Side-chain swaps in a nanobody against CutA

The target is CutA, a bacterial divalent-cation tolerance protein. Its site spans two helices, neighbouring strands and their loops, a surface rich in acidic side chains with several aromatic rings among them.

Target sequence: MADAVLVLTTVADDEHAERLPRLLIEERLAACVNVYPSMISIYHWKGRIERDAERQVVIKTTRARLEKLERRLKESHPYELPEFLVLNTDGGSDAYLNWVDEETR

Starting nanobody: QVQLVESGGGLVQAGGSLRLSCAASGITDEINWMGWYRQAPGKERELVAGINVKYGTTYYADSVKGRFTISRDNAKNTVYLQMNSLKPEDTAVYYCAAILGRGPSNKYWGQGTQVTVSS

Computed backbone of the complex, before any changes:
Amino acid sequence: MADAVLVLTTVADDEHAERLPRLLIEERLAACVNVYPSMISIYHWKGRIERDAERQVVIKTTRARLEKLERRLKESHPYELPEFLVLNTDGGSDAYLNWVDEETR
Amino acid sequence: QVQLVESGGGLVQAGGSLRLSCAASGITDEINWMGWYRQAPGKERELVAGINVKYGTTYYADSVKGRFTISRDNAKNTVYLQMNSLKPEDTAVYYCAAILGRGPSNKYWGQGTQVTVSS
């Protein structure tokens, strides 16, 4: 049984919100990528407080894919510092976890 | 102030080629990503090609794969779009965009250059 993880990243509320998820799915680096509705991000960047419209992205994948996923995301993401946060799962239904493993091979 | 200036557009016969240039000036941070977009009359702006400056990784829309090539001259902060085997469907205003930080507040656009492909 594969060790399923969630990876958080963010994109602008623009065409990258579809382009990047499609890339990850096509290359089998993720089984599913959820792109949430537009949100407001408030953050410090190089001495300024920025306020942006962004979309939260949740990537469902396996621990075995994390190194390749991070590398591919860094290469393809338009941001200088793309979010890449890994959340462990305590488990899931066998059918769902098996599907995640199958689609990330 | 960050400014992007496109050049190289014009009228060309179907099957022909054009090379677009986008020169960036007023840069206070490193450019992380540059891209070419196009907008045909009555249509939404679409990304046709992009390049990650640090890694050199490129992206192409399916409609232009094999015909268009994006490249960059780091010494001049300039990105190019070589457009070969042009079709009437490629007729649009072409815009350059650059991202210098990690969000939409740090995305900059050029004013656009017209490309017209005649039958």

Numbering runs sequentially along each chain and follows no antibody scheme. All structures and outcomes here are computational predictions, assessed at the interface, and none is measured. Each trial modifies the baseline, the best design so far, and its swaps are kept only if they improve on it.

Trial 1 makes I99→E in CDR3, and the predicted complex appears more stable than the starting one. Isoleucine rests against target P78. Glutamate keeps that contact and adds a hydrogen bond to target H16, while binder W33 gains contact with target R19. These gains seem to outweigh the nearby negative charges of target D14 and E15 and the loss of binder N32's hydrogen bonds. E99 joins the baseline.

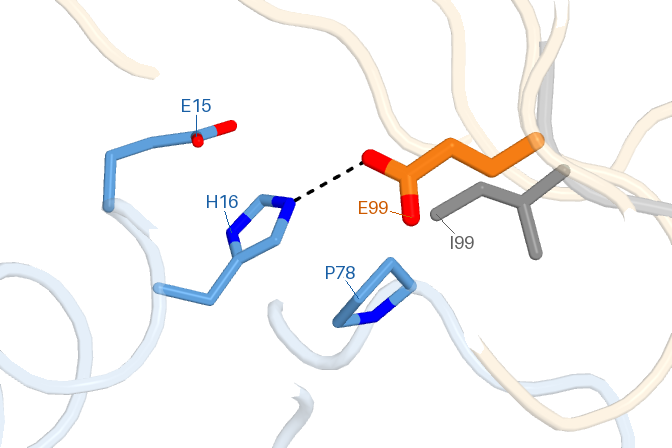
I99→E, with the old side chain gray, the new one orange, and target E15, H16 and P78 blue. Only one of the repeated predictions is pictured each time, with dashes for its possible hydrogen bonds; the discussion ignores those that don't recur across predictions.

Trial 2 pairs L100→I with G101→D, and the variant ranks about level with the baseline for predicted binding. Neither side chain at 100 steadily touches CutA. At 101, glycine's backbone hydrogen bond to target E80 gives way to contact with target W45 and a salt bridge to target K46, with E80's like charge close by. Gains and losses may cancel.

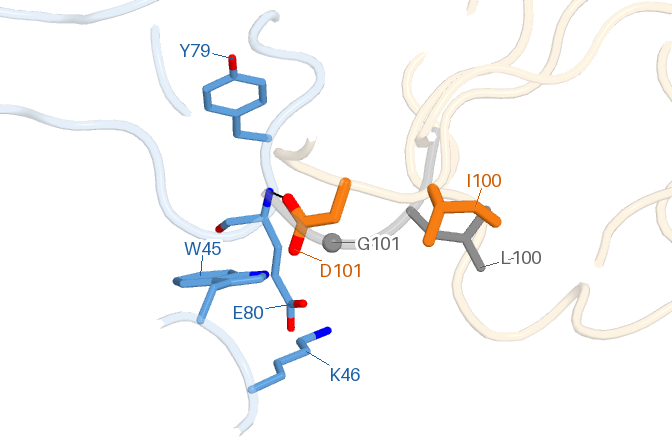
G101→D and L100→I with target W45, K46, Y79 and E80.

In trial 3, Y59→W and G101→Y together reinforce the modelled interaction. In CDR2, tryptophan lies against target R19 as tyrosine did, offering a broader ring. Y101 keeps glycine's backbone bond to target E80 and adds packing against target Y43 and W45. Binder N32 also recovers its hydrogen bonds, and binder E30 pairs with target K46. Either swap could be responsible, and both are carried forward.

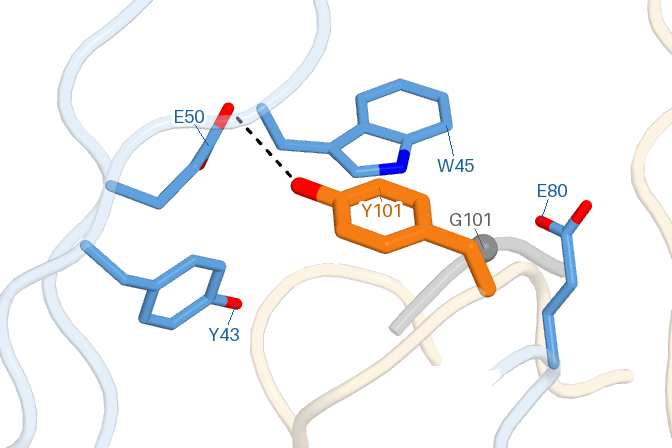
G101→Y with target Y43, W45, E50 and E80.

Trial 4 tries Y101→D, and predicted affinity comes out about even with the baseline. Aspartate gives up the ring's contact with target Y43 but keeps the backbone bond to E80, hydrogen-bonds to W45 and forms a salt bridge with K46. Polar contacts can apparently stand in for aromatic packing here. Y101 stays.

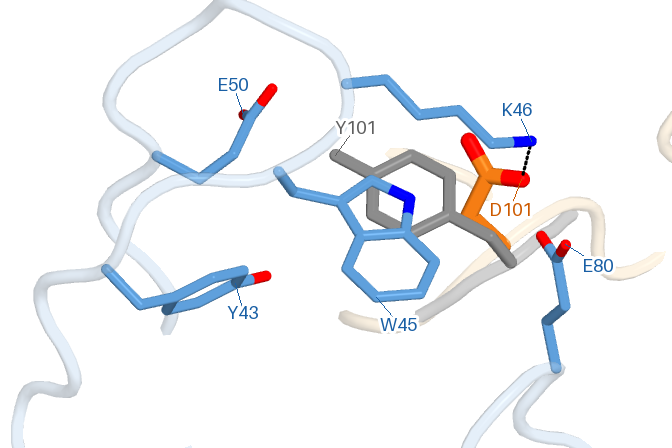
Y101→D with target Y43, W45, K46 and E80.

With N32→Q introduced in CDR1 for trial 5, computed affinity holds steady. Asparagine hydrogen-bonds to the backbone of target P78 and Y79. The longer glutamine loses those bonds but still leans on target E80, and binder E99 settles against target H16. The bonds may be worth little, or be easily compensated.

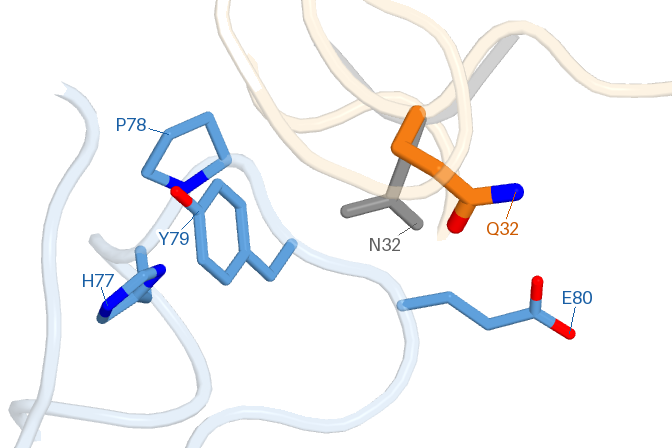
N32→Q with target H77, P78, Y79 and E80.

In trial 6, W59→D makes for a far worse predicted binder. A salt bridge to target R19 replaces the ring's packing, while binder W33 loses touch with target R19 and S76, and binder L47 with target E15. An arginine's flat guanidinium group pairs well with aromatic rings, and this one seems better served by broad cover than by an opposite charge.

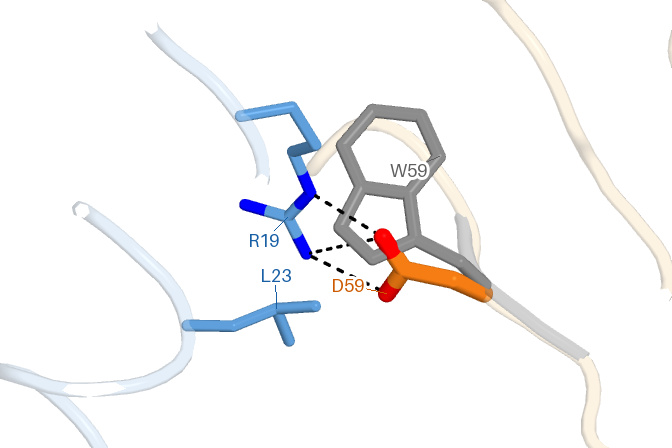
W59→D with target R19 and L23.

Carrying E99→D in trial 7, the modelled complex appears much less stable than the baseline. Both acids hydrogen-bond to target H16 and sit near target D14, although binder S105 now loses its backbone bond to target D52. The shorter side chain might pull CDR3 out of position, but the contacts hardly explain so large a drop.

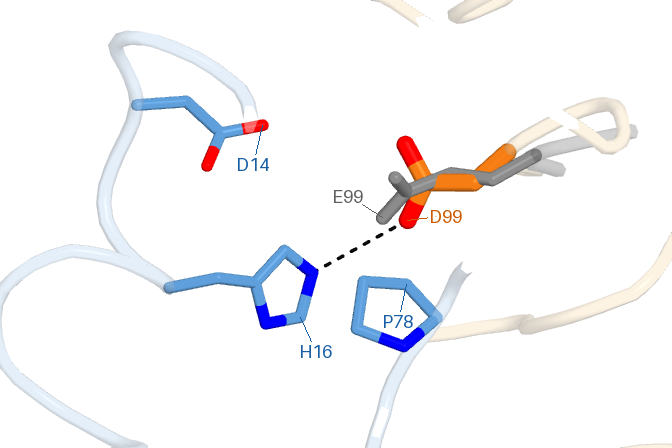
E99→D with target D14, H16 and P78.

Trial 8 makes R102→D in CDR3, which ranks far below the baseline for predicted binding. Arginine lies against target Y43 and Y79 and forms a salt bridge with E54, whereas aspartate only grazes target W45, R48 and E50. The backbone bonds from binder Y101 and S105 go too. Reversing the charge beside an acidic patch probably unseats this stretch of loop.

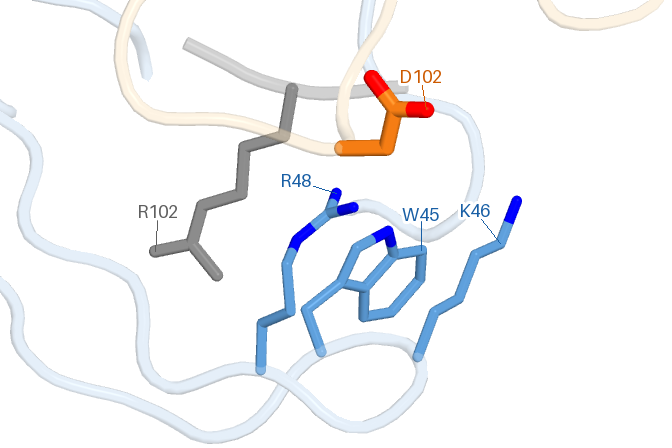
R102→D, the old binder overlaid on the new pose, with target W45, K46 and R48.

In trial 9, T57→H and R102→N together undermine the predicted interaction. Histidine in CDR2 touches target E75 as threonine did. Asparagine keeps contact with target Y79, adds W45 and hydrogen-bonds to the backbone of E80 and L81, but gives up Y43 and the E54 salt bridge. Binder N32 also loses its hydrogen bonds. The missing arginine is a plausible cause, though the swaps are not separated.

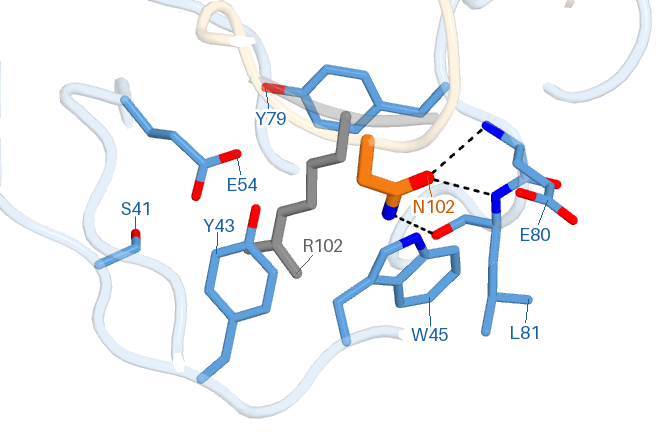
R102→N with target Y43, W45, E54, Y79, E80 and L81.

Trial 10 combines R102→V with S105→H, and expected affinity comes out far behind the baseline. Valine trades arginine's partners for target W45 alone. Serine at 105 bonds only to target D52, while histidine touches and hydrogen-bonds to D52, E54 and Y79. It thus takes up some of arginine's former partners, yet that is apparently not enough to rescue the pair.

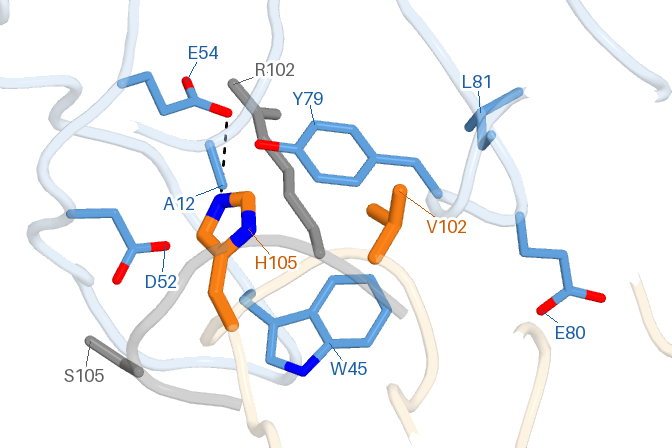
S105→H and R102→V with target W45, D52, E54 and Y79.

With R102→Y in trial 11, predicted affinity falls sharply. Tyrosine settles against target W45 and K46 instead of Y43, Y79 and E54, and binder Y101 loses its backbone bond to target E80. Bulk alone seems a poor substitute for arginine's reach and positive charge.

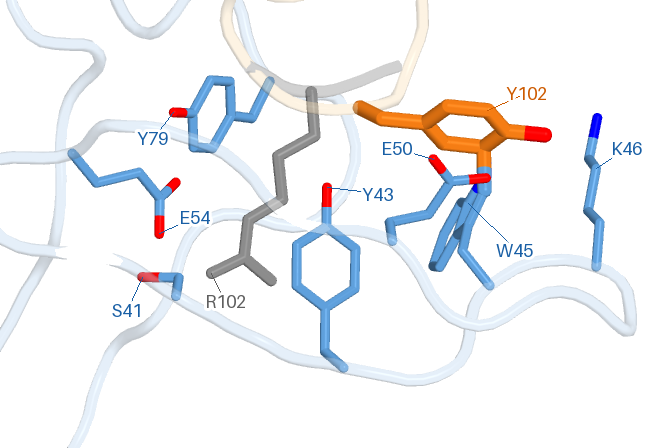
R102→Y with target Y43, W45, K46, E54 and Y79.

In trial 12, Y101→V with N106→S makes for a worse binder in the prediction. Valine touches target W45 and E80 but lacks tyrosine's contact with Y43 and its backbone bond to E80. Binder N106 only brushes target D52, and serine finds no lasting partner. Binder N52 and S105 also lose hydrogen bonding. The contacts point toward position 101, without excluding 106.

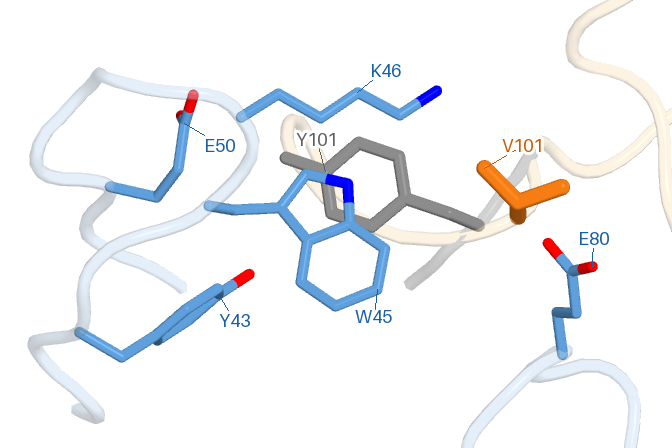
Y101→V with target Y43, W45, K46, E50 and E80.

Trial 13 puts Y55→R in CDR2, and the computed complex appears less stable than the baseline. Both side chains lie along target K74 and E75, but arginine brings a positive charge close to the lysine. Binder N52 also loses its bond to the backbone of target H77. Repulsion is a likely contributor, even on a site that is mostly acidic.

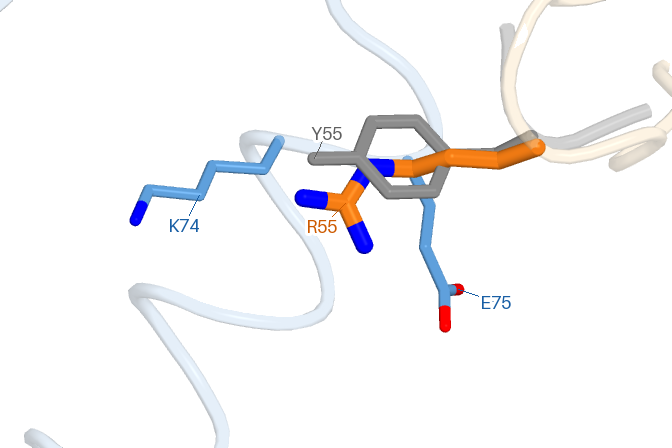
Y55→R with target K74 and E75.

Trial 14 joins T57→A to Y101→F, and the variant ranks below the baseline for predicted binding. Alanine still touches target E75, and phenylalanine preserves the contacts with target Y43 and W45 and the backbone bond to E80. Each swap removes a hydroxyl, but the contacts do not reveal which matters or why.

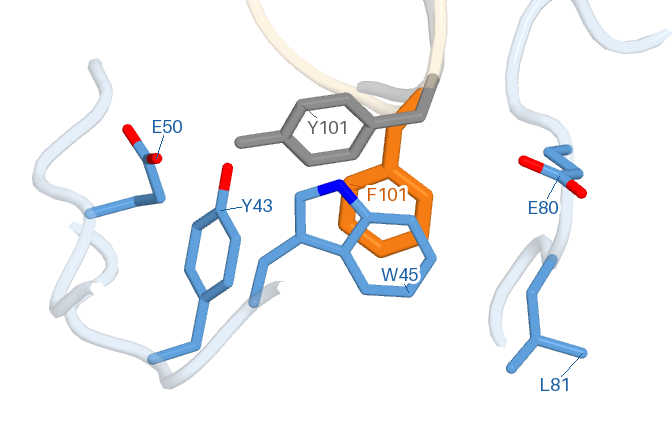
Y101→F with target Y43, W45, E50 and E80.

In trial 15, Y101→P weakens the modelled interaction. Proline rests on target E80 but leaves Y43 and W45, where tyrosine lay. It has no amide hydrogen to donate, and the backbone bond to E80 disappears, as does binder S105's backbone bond to target D52. Its rigid ring may also distort the loop.

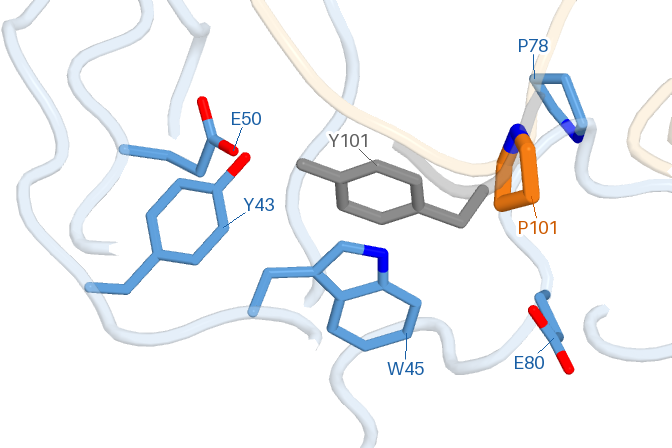
Y101→P with target Y43, W45, P78 and E80.

Trial 16 tries R102→P, and predicted affinity ends up far behind the baseline. Proline touches target Y43 and W45 but loses arginine's hold on Y79 and E54, and neighbouring binder Y101 loses its backbone bond to target E80. The lost salt bridge, common to every replacement at 102, is probably much of the cost.

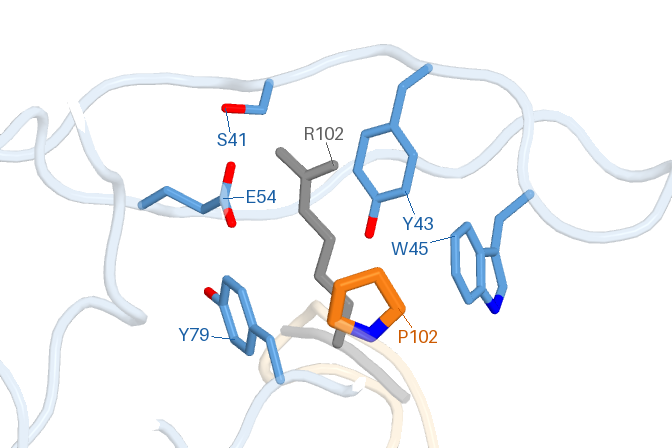
R102→P with target Y43, W45, E54 and Y79.

With P104→K introduced in CDR3 for trial 17, predicted affinity rises. Proline simply sits against target A12 and D52. Lysine lies along target D13 and hydrogen-bonds to its backbone, while its own backbone bonds to D52. The added bonds, and perhaps a positive charge among acids, seem to outweigh the lost salt bridge between binder E30 and target K46. K104 enters the baseline.

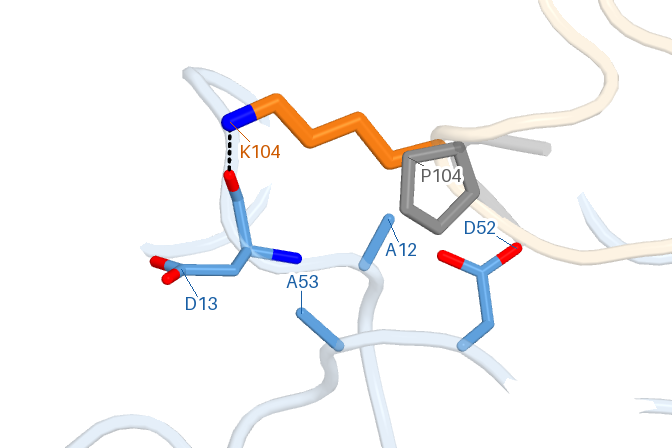
P104→K with target A12, D13, D52 and A53.

In trial 18, Y101→M makes for a much poorer predicted binder. In the current baseline, tyrosine rests on target W45, hydrogen-bonds to E50 and keeps its backbone bond to E80. Methionine merely skims target W45 and Y79, and binder S105 loses its bonds to target D52. A flexible, nonpolar chain seems unable to hold the loop in place.

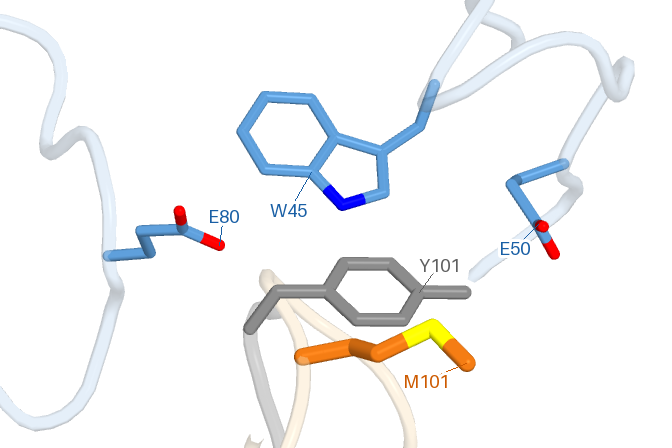
Y101→M with target W45, E50 and E80.

Carrying G103→S in trial 19, the predicted complex appears less stable than the baseline. Neither residue makes more than glancing contact, but with serine, binder Y101 loses its bonds to target E50 and E80, and binder S105 its backbone bond to target D52. Glycine probably permits a turn that positions its neighbours.

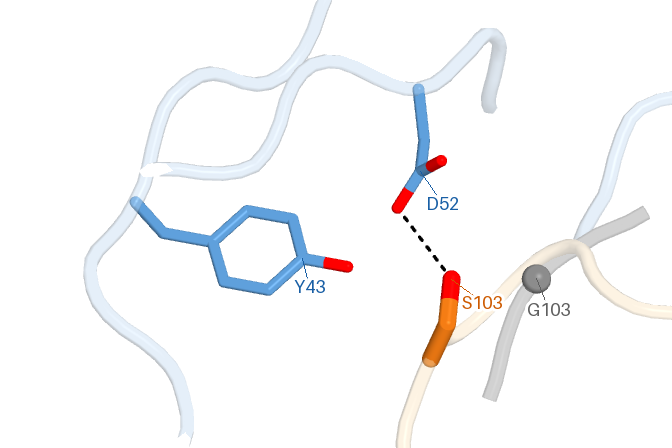
G103→S, the old binder overlaid on the new pose, with target Y43 and D52.

The best design is that of trial 17, carrying I99→E, Y59→W, G101→Y and P104→K. Its predicted binding is far better than that of the starting nanobody, and its interface is modelled with confidence.

Final sequence: QVQLVESGGGLVQAGGSLRLSCAASGITDEINWMGWYRQAPGKERELVAGINVKYGTTWYADSVKGRFTISRDNAKNTVYLQMNSLKPEDTAVYYCAAELYRGKSNKYWGQGTQVTVSS

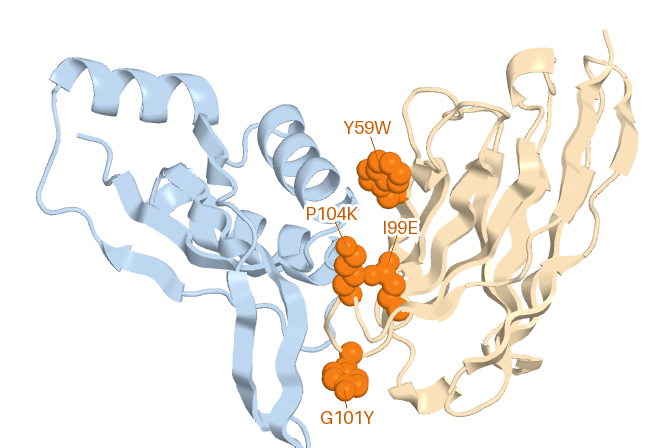
The final complex, with the target pale blue, the binder pale orange and the side chains that differ from the start as orange spheres.

Against CutA, the predictions favor a CDR3 held by both charge and backbone hydrogen bonds. Binder position 102 calls for arginine, lying against target Y43 and Y79 and paired with E54. Position 99 prefers glutamate reaching target H16, and the shorter aspartate is no substitute. Tyrosine suits 101, where aspartate also serves in the one direct comparison, both engaging target W45 and the backbone of E80. Glycine at 103 and lysine at 104 complete a loop that bonds to target D13 and, together with binder S105, to target D52.

Along the helices, the predictions favor aromatic cover, with binder W59 and W33 over target R19 and binder Y55 along target K74 and E75. Binder Y37, L47 and K107 around target E15, and binder N52 beside target E75, also line the interface but are never varied. The changes to avoid are replacing R102, putting aspartate at 59 or arginine at 55, using proline or methionine at 101, and adding even serine's small side chain at 103. A new salt bridge or hydrogen bond does not by itself raise predicted affinity, so each has to be weighed against the packing and backbone bonds it displaces.